Changing a minibinder against a Knr4/Smi1-like protein

The target is a Knr4/Smi1-like domain-containing protein from Betaproteobacteria: MNELLGRFQTCIESHFPGMAASLNPGASDADMDAFERAIGASLPSSVRALYRWHNGQAGDTGYYVIGLFFGLPFLPLDDSLRHWKDGTDFLNDMTAVERTAASSQYCCLPRGTVRQCAASKAWIPLADDAGGAYLGIDLDPDAAGSMGQVISFGAREFTRVQAGASLEQFLERLLGLYENGEYALVEQDDDEFSLSTVEPGTDHFLDYLRLKAEAQYPGK

The starting binder has 67 residues: LEITVDVSDDGVRVRIKRRRDDPDAKRLYLHQVEFRIGGTRIVKIRIKTKNREIKIIVIGNEIFIYE

Backbone model:
Amino acid sequence: MNELLGRFQTCIESHFPGMAASLNPGASDADMDAFERAIGASLPSSVRALYRWHNGQAGDTGYYVIGLFFGLPFLPLDDSLRHWKDGTDFLNDMTAVERTAASSQYCCLPRGTVRQCAASKAWIPLADDAGGAYLGIDLDPDAAGSMGQVISFGAREFTRVQAGASLEQFLERLLGLYENGEYALVEQDDDEFSLSTVEPGTDHFLDYLRLKAEAQYPGK
Amino acid sequence: LEITVDVSDDGVRVRIKRRRDDPDAKRLYLHQVEFRIGGTRIVKIRIKTKNREIKIIVIGNEIFIYE
Repeated sequence: MNELLGRFQTCIESHFPGMAASLNPGASDADMDAFERAIGASLPSSVRALYRWHNGQAGDTGYYVIGLFFGLPFLPLDDSLRHWKDGTDFLNDMTAVERTAASSQYCCLPRGTVRQCAASKAWIPLADDAGGAYLGIDLDPDAAGSMGQVISFGAREFTRVQAGASLEQFLERLLGLYENGEYALVEQDDDEFSLSTVEPGTDHFLDYLRLKAEAQYPGK
Repeated sequence: LEITVDVSDDGVRVRIKRRRDDPDAKRLYLHQVEFRIGGTRIVKIRIKTKNREIKIIVIGNEIFIYE
């Protein structure tokens, strides 16, 4: 993990200096212990190593800072916890009938990796799109999934994708995209830049992950 | 903070336009669920910022906003 994060640091400093400059100092073990108490669960050691490396990206250091996770901002622990608490409260405000009806709409790729539910307190937000979609850590996988797997979730992510069987596997995948130049910087208005994926080209990383999974697991 | 709710056959989309100089919009927490009861589409949306909480309920094609 530490060697992987060292390669990641070198890569983003070279390719995305604004993104690198936005990374907060690492979180303390006490900060991570408090987070675990608040969510009522232990974090995988890889997740603790990630947050010890950097406590997310600063939300207000630049108008158009590119998010670490291919354009999705890496959430500090306090933002991740707020997303988790607000999502849990939102889930608790639903009736059992409403939760069941909403949950029936979801599927996952690979099959059997992510539990069929609209939301779960076992899904720990890692990154968000500011529109209710997330990349996160799954602490309660389904039978074919892995503890601590990286998944997509959120209201309009009707196909949950296992983006990696572990955080290490996911970060190696992401780092490969960056090191190989498998991205396009797209200039927006006012000297803003965003990242687009390549093959397939998308402007949203979760769409890329879904399209790749659909191509790999056809025949739904 | 400008919030647009688009209702279509494909679902309900929430678009949020944040102004550069709006400190309330720096951190935004959106949760949404969509389901059907008796064939009627219901969408519940909660948007929180630093200083505001906005609840939106869509029933069929009717939009209800609470702050």

The binder lays its third and fourth strands against a helical face of the target, with acidic Asp79 and Asp86 at one end, Phe90 in the middle, and Glu98, Ala101 and Ala102 beyond. Target loops carrying Gly131, Gly132 and Ala155 flank the site. All structures and binding effects here are inferred by computation, and none is measured. Each design changes the template, meaning the best binder so far.

1. Arginines 13 and 18 go to lysine, and leucine 28 to asparagine. Arg13 lies against the target's like-charged Arg156, while the other two only graze the target. The design ranks far worse. It has no reliable pose, and those sparse original contacts do not explain why.

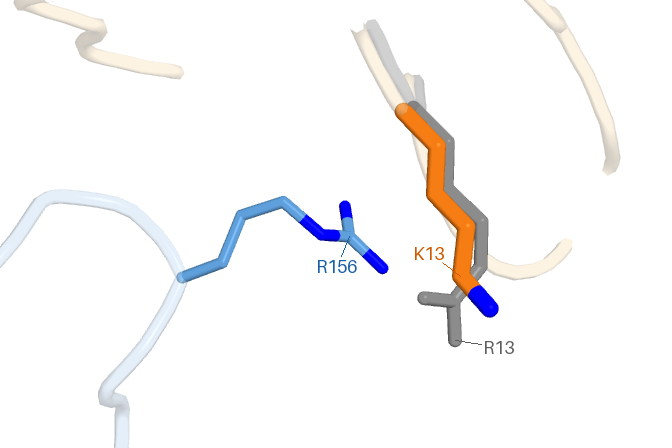
Arginine 13 to lysine beside target Arg156, with the old side chain gray, the new one orange and target residues blue. These views use one predicted model apiece and draw its polar contacts as dashes; the description keeps to bonds found in a majority of the models.

2. Arginine 20 goes to tyrosine, isoleucine 37 to phenylalanine, and lysine 44 to methionine. Arg20 pairs with target Glu192, Ile37 skims target Val97 and Glu98, and Lys44 crosses target Phe90 to pair with Glu98. The result scores far below the template and cannot be placed with confidence. Removing charges that complement this acidic surface is a plausible cause.

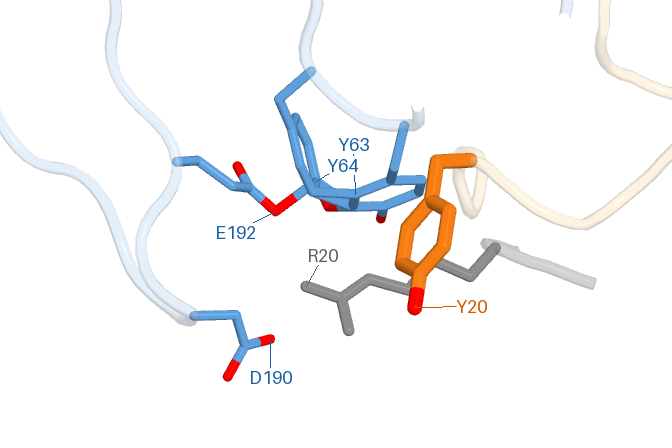
Arginine 20 to tyrosine, laid onto the earlier pose, near target Tyr63, Tyr64, Asp190 and Glu192.

3. Valine 33 goes to alanine and isoleucine 45 to threonine. Val33 rests on target Phe90 and Met94, whereas Ile45 hardly reaches Phe90. The pair is predicted to be strongly deleterious, with no dependable pose. Both changes remove hydrophobic surface, which might matter to the interface or the binder's fold, but their effects cannot be separated.

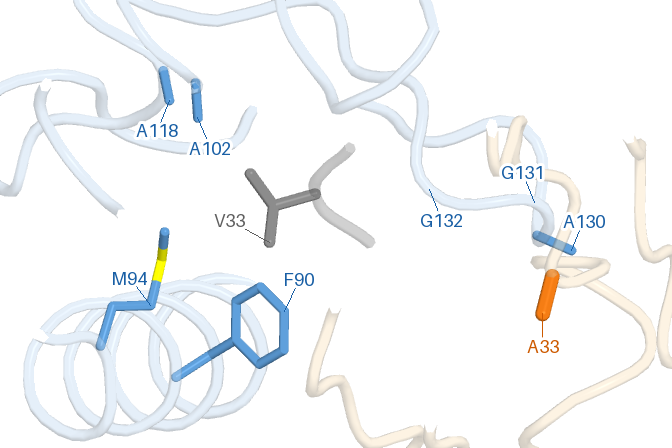
Valine 33 to alanine, laid onto the earlier pose, near target Phe90, Met94 and Ala102.

4. Arginine 27 goes to alanine and arginine 46 to glutamate. Arg27 forms salt bridges with target Asp78 and Asp79, and Arg46 lies over target Phe90 and pairs with Asp93. This design ranks worse, and its placement is uncertain. It probably suffers from losing those pairings, from bringing a carboxylate to an acidic helix, or both.

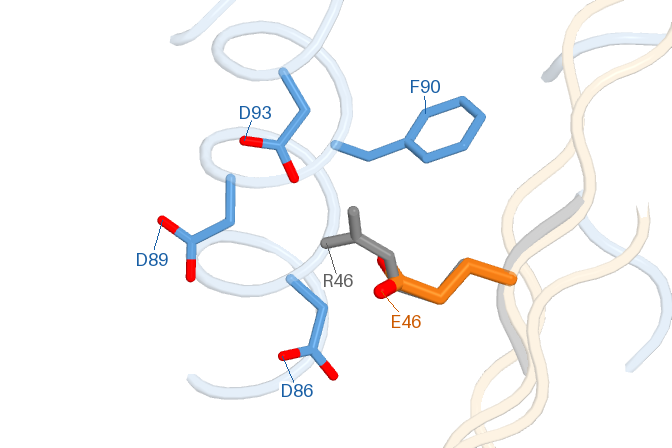
Arginine 46 to glutamate near target Asp86, Asp89, Phe90 and Asp93.

5. Phenylalanine 35, which sits against target Glu98, Ala101 and Ala102, goes to methionine. The change is predicted to boost binding, and this becomes the template. Met35 keeps the same partners, and the binder's Glu34 now reaches target Phe158. A flexible side chain may follow this helical surface more closely than a rigid ring.

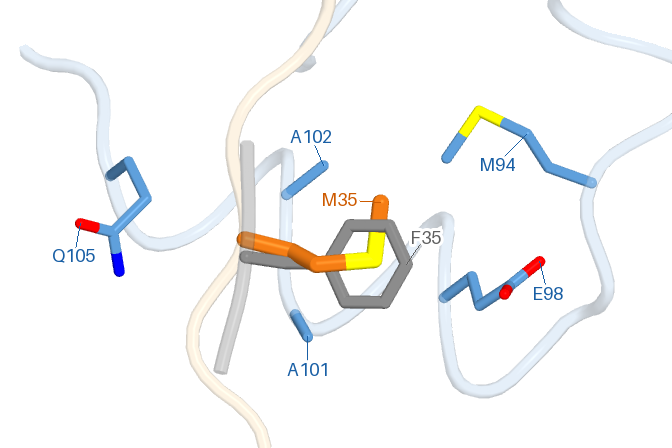
Phenylalanine 35 to methionine against target Glu98, Ala101 and Ala102.

6. Lysine 44 goes to isoleucine, at the position that contacts target Phe90 and Glu98. The design scores far below the template and loses any trustworthy pose. Lysine appears to do two jobs, offering a hydrocarbon stem to the ring and a charged tip to the glutamate. A short, branched, neutral residue cannot do both.

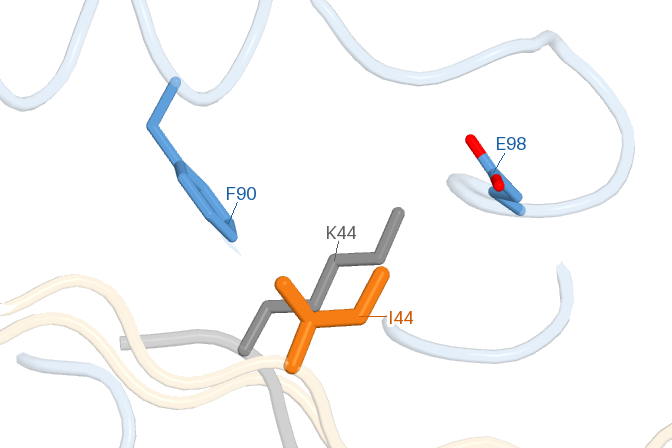
Lysine 44 to isoleucine beside target Phe90 and Glu98.

7. Isoleucine 16 goes to proline, leucine 30 to phenylalanine, and glutamate 34 to threonine. Ile16 brushes target Ala130, Leu30 covers target Gly131 and Gly132 with its backbone hydrogen-bonded to Tyr134, and Glu34 touches target Phe158. The design ranks better, and all three changes carry forward. Pro16 and Phe30 keep their predecessors' contacts, while Thr34 adds a backbone hydrogen bond to target Tyr106. The binder's Arg20, Arg36 and Ile37 gain target Tyr63, Gln105 and Ala101, respectively. The third strand seems better seated, though no single change can claim the credit.

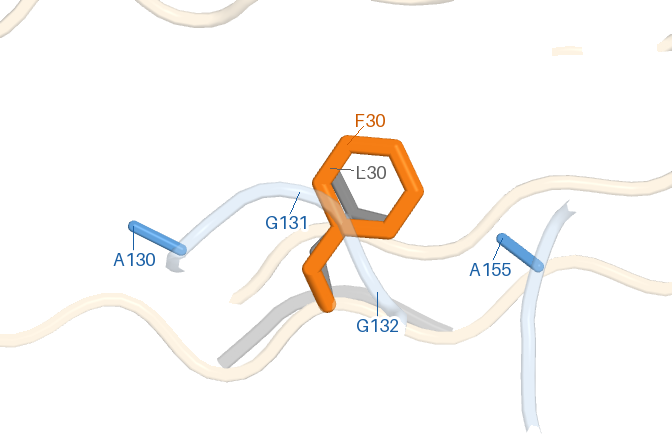
Leucine 30 to phenylalanine near target Ala130, Gly131, Gly132 and Ala155.

8. Arginine 20 goes to leucine, in a loop where the arginine leans on target Tyr63 and Tyr64 and pairs with Glu192. This is predicted to diminish binding. Leu20 makes no persistent contact, suggesting that the position needs reach and positive charge.

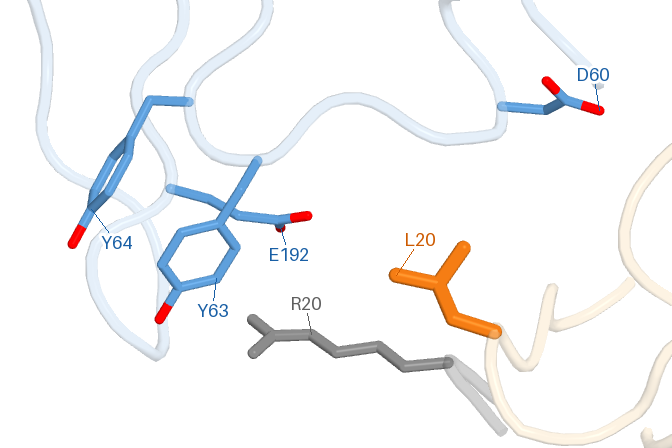
Arginine 20 to leucine near target Tyr63, Tyr64 and Glu192.

9. Arginine 36, which lies along target Gln105, goes to histidine. The variant ranks worse. His36 only grazes target Ala101 and Gln105, and although the binder's Val33 gains target Ala102, Thr34 loses its backbone bond to target Tyr106. The longer side chain may help hold this end of the strand down.

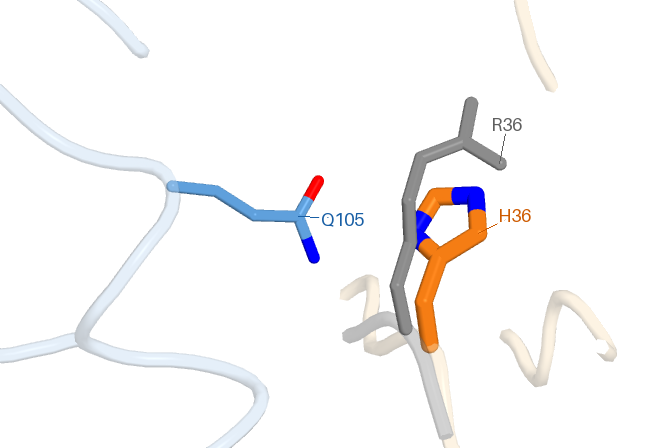
Arginine 36 to histidine beside target Gln105.

10. Arginine 18 goes to lysine, lysine 26 to valine, and tyrosine 29 to glutamate. Arg18 touches target Tyr63 and Lys26 target Asp60, while Tyr29 rests on target Arg82 and His83 and hydrogen-bonds to Asp79. Together the changes are predicted to diminish binding sharply. Lys18 and Val26 lose hold of the target. Glu29 gains a salt bridge to target Arg82, but loses the Asp79 bond and lies against Asp86. The binder's His31 and Thr34 also lose bonds to target His83 and Tyr106, so the new ion pair likely repays too little.

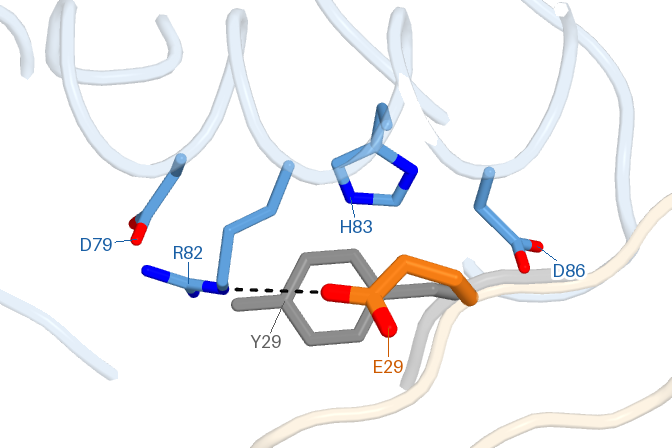
Tyrosine 29 to glutamate among target Asp79, Arg82, His83 and Asp86.

11. Glutamine 32, in contact with target Ala155, goes to glycine. The design scores above the template and replaces it. Gly32 makes only glancing contact with target Phe90 and Ala155. The binder's Val33 gains target Ala102, while Lys44 slips off target Phe90. Removing the side chain perhaps lets the strand settle into a tight part of the site.

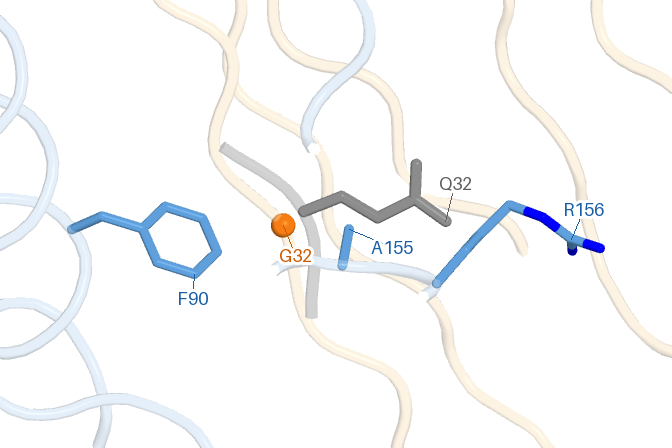
Glutamine 32 to glycine near target Phe90, Ala155 and Arg156.

12. Valine 33 goes to alanine and arginine 46 to glutamine. Val33 now contacts target Phe90, Met94 and Ala102, and Arg46 contacts target Phe90 and Asp93. The pair is predicted to be beneficial and enters the template. Both new residues retain only Phe90, and the binder's Lys44 returns to that ring. Smaller neighbours may let the strands fit around it better. Ala33 also appeared in design 3, so that loss probably reflects Thr45 or the earlier background.

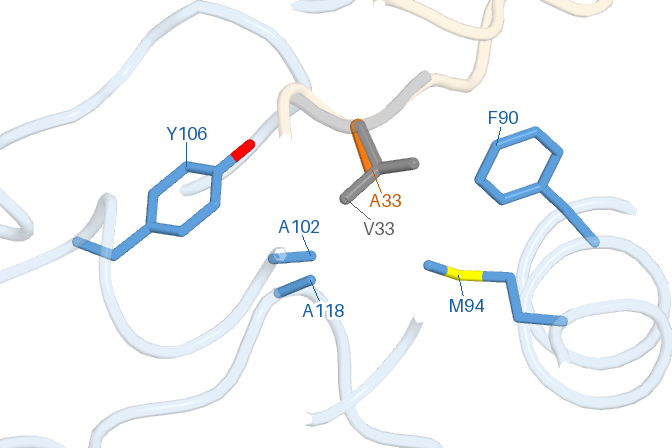
Valine 33 to alanine near target Phe90, Met94 and Ala102.

13. Histidine 31 goes to threonine, arginine 36 to tryptophan, and lysine 44 to tyrosine. His31 nestles among target His83, Asp86, Gly87, Phe90 and Tyr134, hydrogen-bonding to Tyr134 and the backbone of His83 and Gly87. Arg36 meets target Gln105, and Lys44 target Phe90 and Glu98. The design ranks far worse, with no credible pose. Threonine is probably too short to sustain the histidine's network, but positions 36 and 44 are already known to be sensitive, so the blame cannot be assigned.

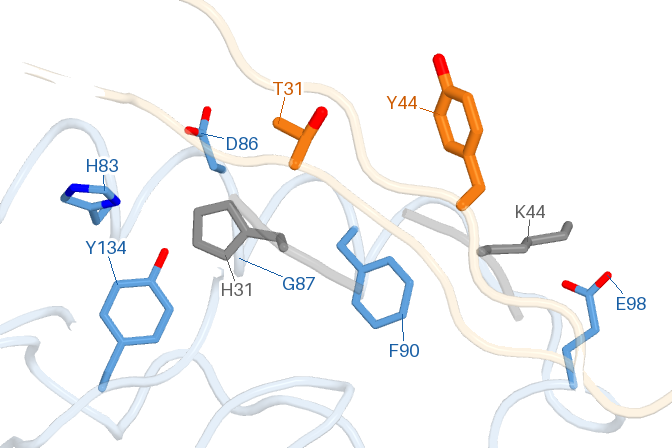
Histidine 31 to threonine and lysine 44 to tyrosine, with target His83, Asp86, Gly87, Phe90, Glu98 and Tyr134.

14. Glycine 32, which lightly contacts target Phe90, Tyr106 and Ala155, goes back to glutamine. The reversal is predicted to be strongly deleterious. Gln32 regains target Ala155, but the binder's Thr34 trades target Tyr106 and Phe158 for Gln105, and His31 loses its packing against target His83. The side chain seems to push the strand out of position, in keeping with design 11.

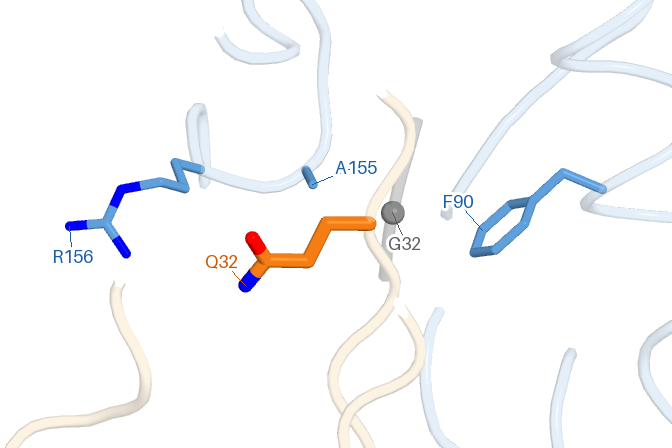
Glycine 32 to glutamine near target Phe90, Ala155 and Arg156.

15. Tyrosine 29 goes to arginine, where the tyrosine bonds to target Asp79 and covers Arg82, His83 and Asp86. This scores far below the template. Arg29 covers the same residues and pairs with Asp86, but the Asp79 bond is gone. The binder's Arg27 also loses packing on target Asp79, and Thr49 its backbone bond to target Arg82. Neither charge tried here seems to substitute for a ring with a well-placed hydroxyl.

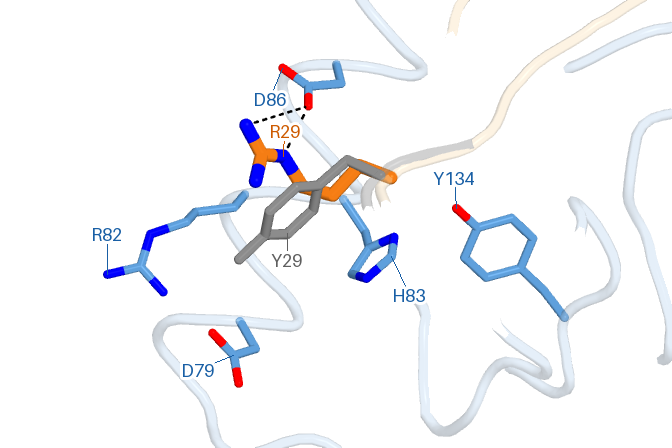
Tyrosine 29 to arginine among target Asp79, Arg82, His83 and Asp86.

16. Arginine 27 goes to tyrosine and tyrosine 29 to phenylalanine. Both original residues engage target Asp79, by a salt bridge and a hydrogen bond respectively. Predicted binding is greatly diminished, and the pose becomes unreliable. Losing the charge and the hydroxyl together likely leaves Asp79 without suitable partners, though neither change is tested alone.

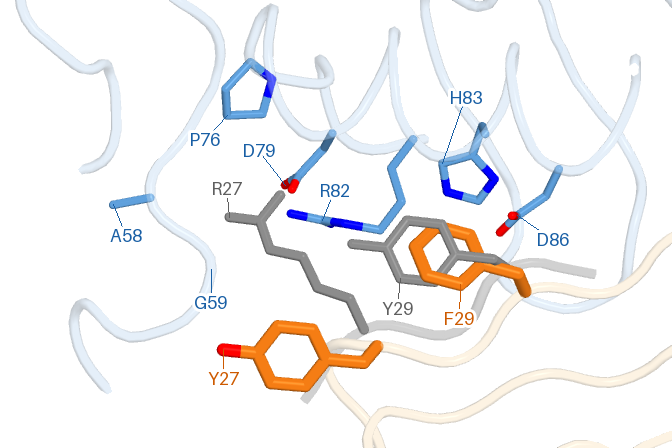
Arginine 27 to tyrosine and tyrosine 29 to phenylalanine near target Asp79, Arg82, His83 and Asp86.

17. Arginine 36 goes to alanine at the contact with target Gln105. The design ranks far worse. Ala36 scarcely reaches the target, and the binder's Ile37 shifts from target Ala101 to Glu98. Its Thr34 and Thr49 lose backbone bonds to target Tyr106 and Arg82. As with histidine, shortening this residue appears to unseat the strand.

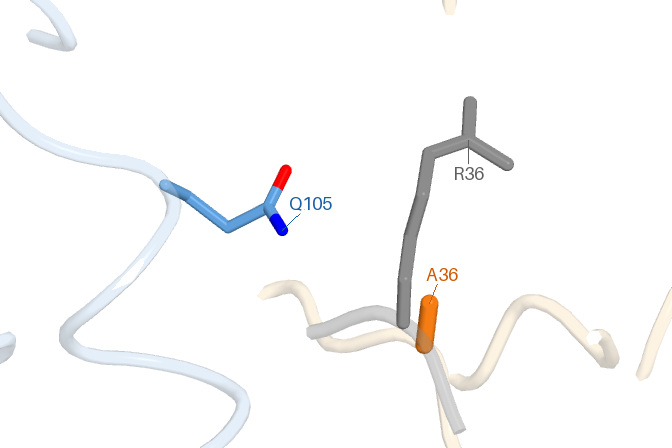
Arginine 36 to alanine beside target Gln105.

18. Phenylalanine 30, lying over target Gly131 and Gly132 with a backbone bond to Tyr134, goes to tyrosine. The change is predicted to be neutral, and the template stands. The contacts are the same, so the hydroxyl apparently adds nothing.

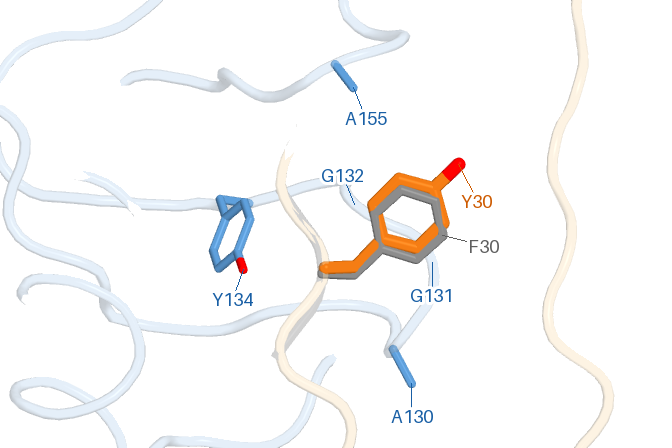
Phenylalanine 30 to tyrosine near target Gly131, Gly132 and Tyr134.

The best overall is design 12, which ranks far better than the start and has a confidently predicted interface. It carries Pro16, Phe30, Gly32, Ala33, Thr34, Met35 and Gln46: LEITVDVSDDGVRVRPKRRRDDPDAKRLYFHGATMRIGGTRIVKIQIKTKNREIKIIVIGNEIFIYE

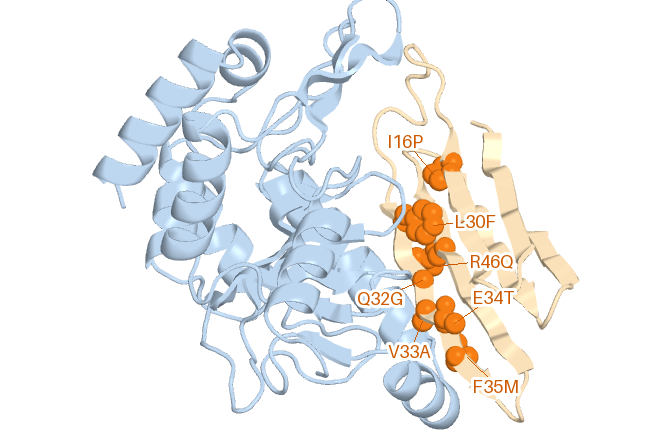
The final complex, with the target pale blue, the binder pale orange and side chains that differ from the start as orange spheres.

The predictions favor a binder whose third strand lies close along the target. At one end, binder Tyr29 offers a ring to target Arg82 and His83 and a hydroxyl to Asp79, supported by Arg27. Binder position 30 accepts either aromatic tried over the target's glycine loop, and His31 makes a hydrogen-bond network that looks worth keeping. In the middle, glycine is favored at binder position 32, and Ala33 with Gln46 suits target Phe90. Further along, binder Thr34 bonds through its backbone to target Tyr106, flexible Met35 fits the alanine patch, and long Arg36 reaches target Gln105. Binder Lys44 and Arg20 supply long, positive side chains for target Glu98 and Glu192.

The predictions disfavor bulk at binder position 32, shorter residues at 36, hydrophobic replacements at 20 or 44, and charged replacements at 29. Here a close-fitting strand appears to be worth more than an added salt bridge.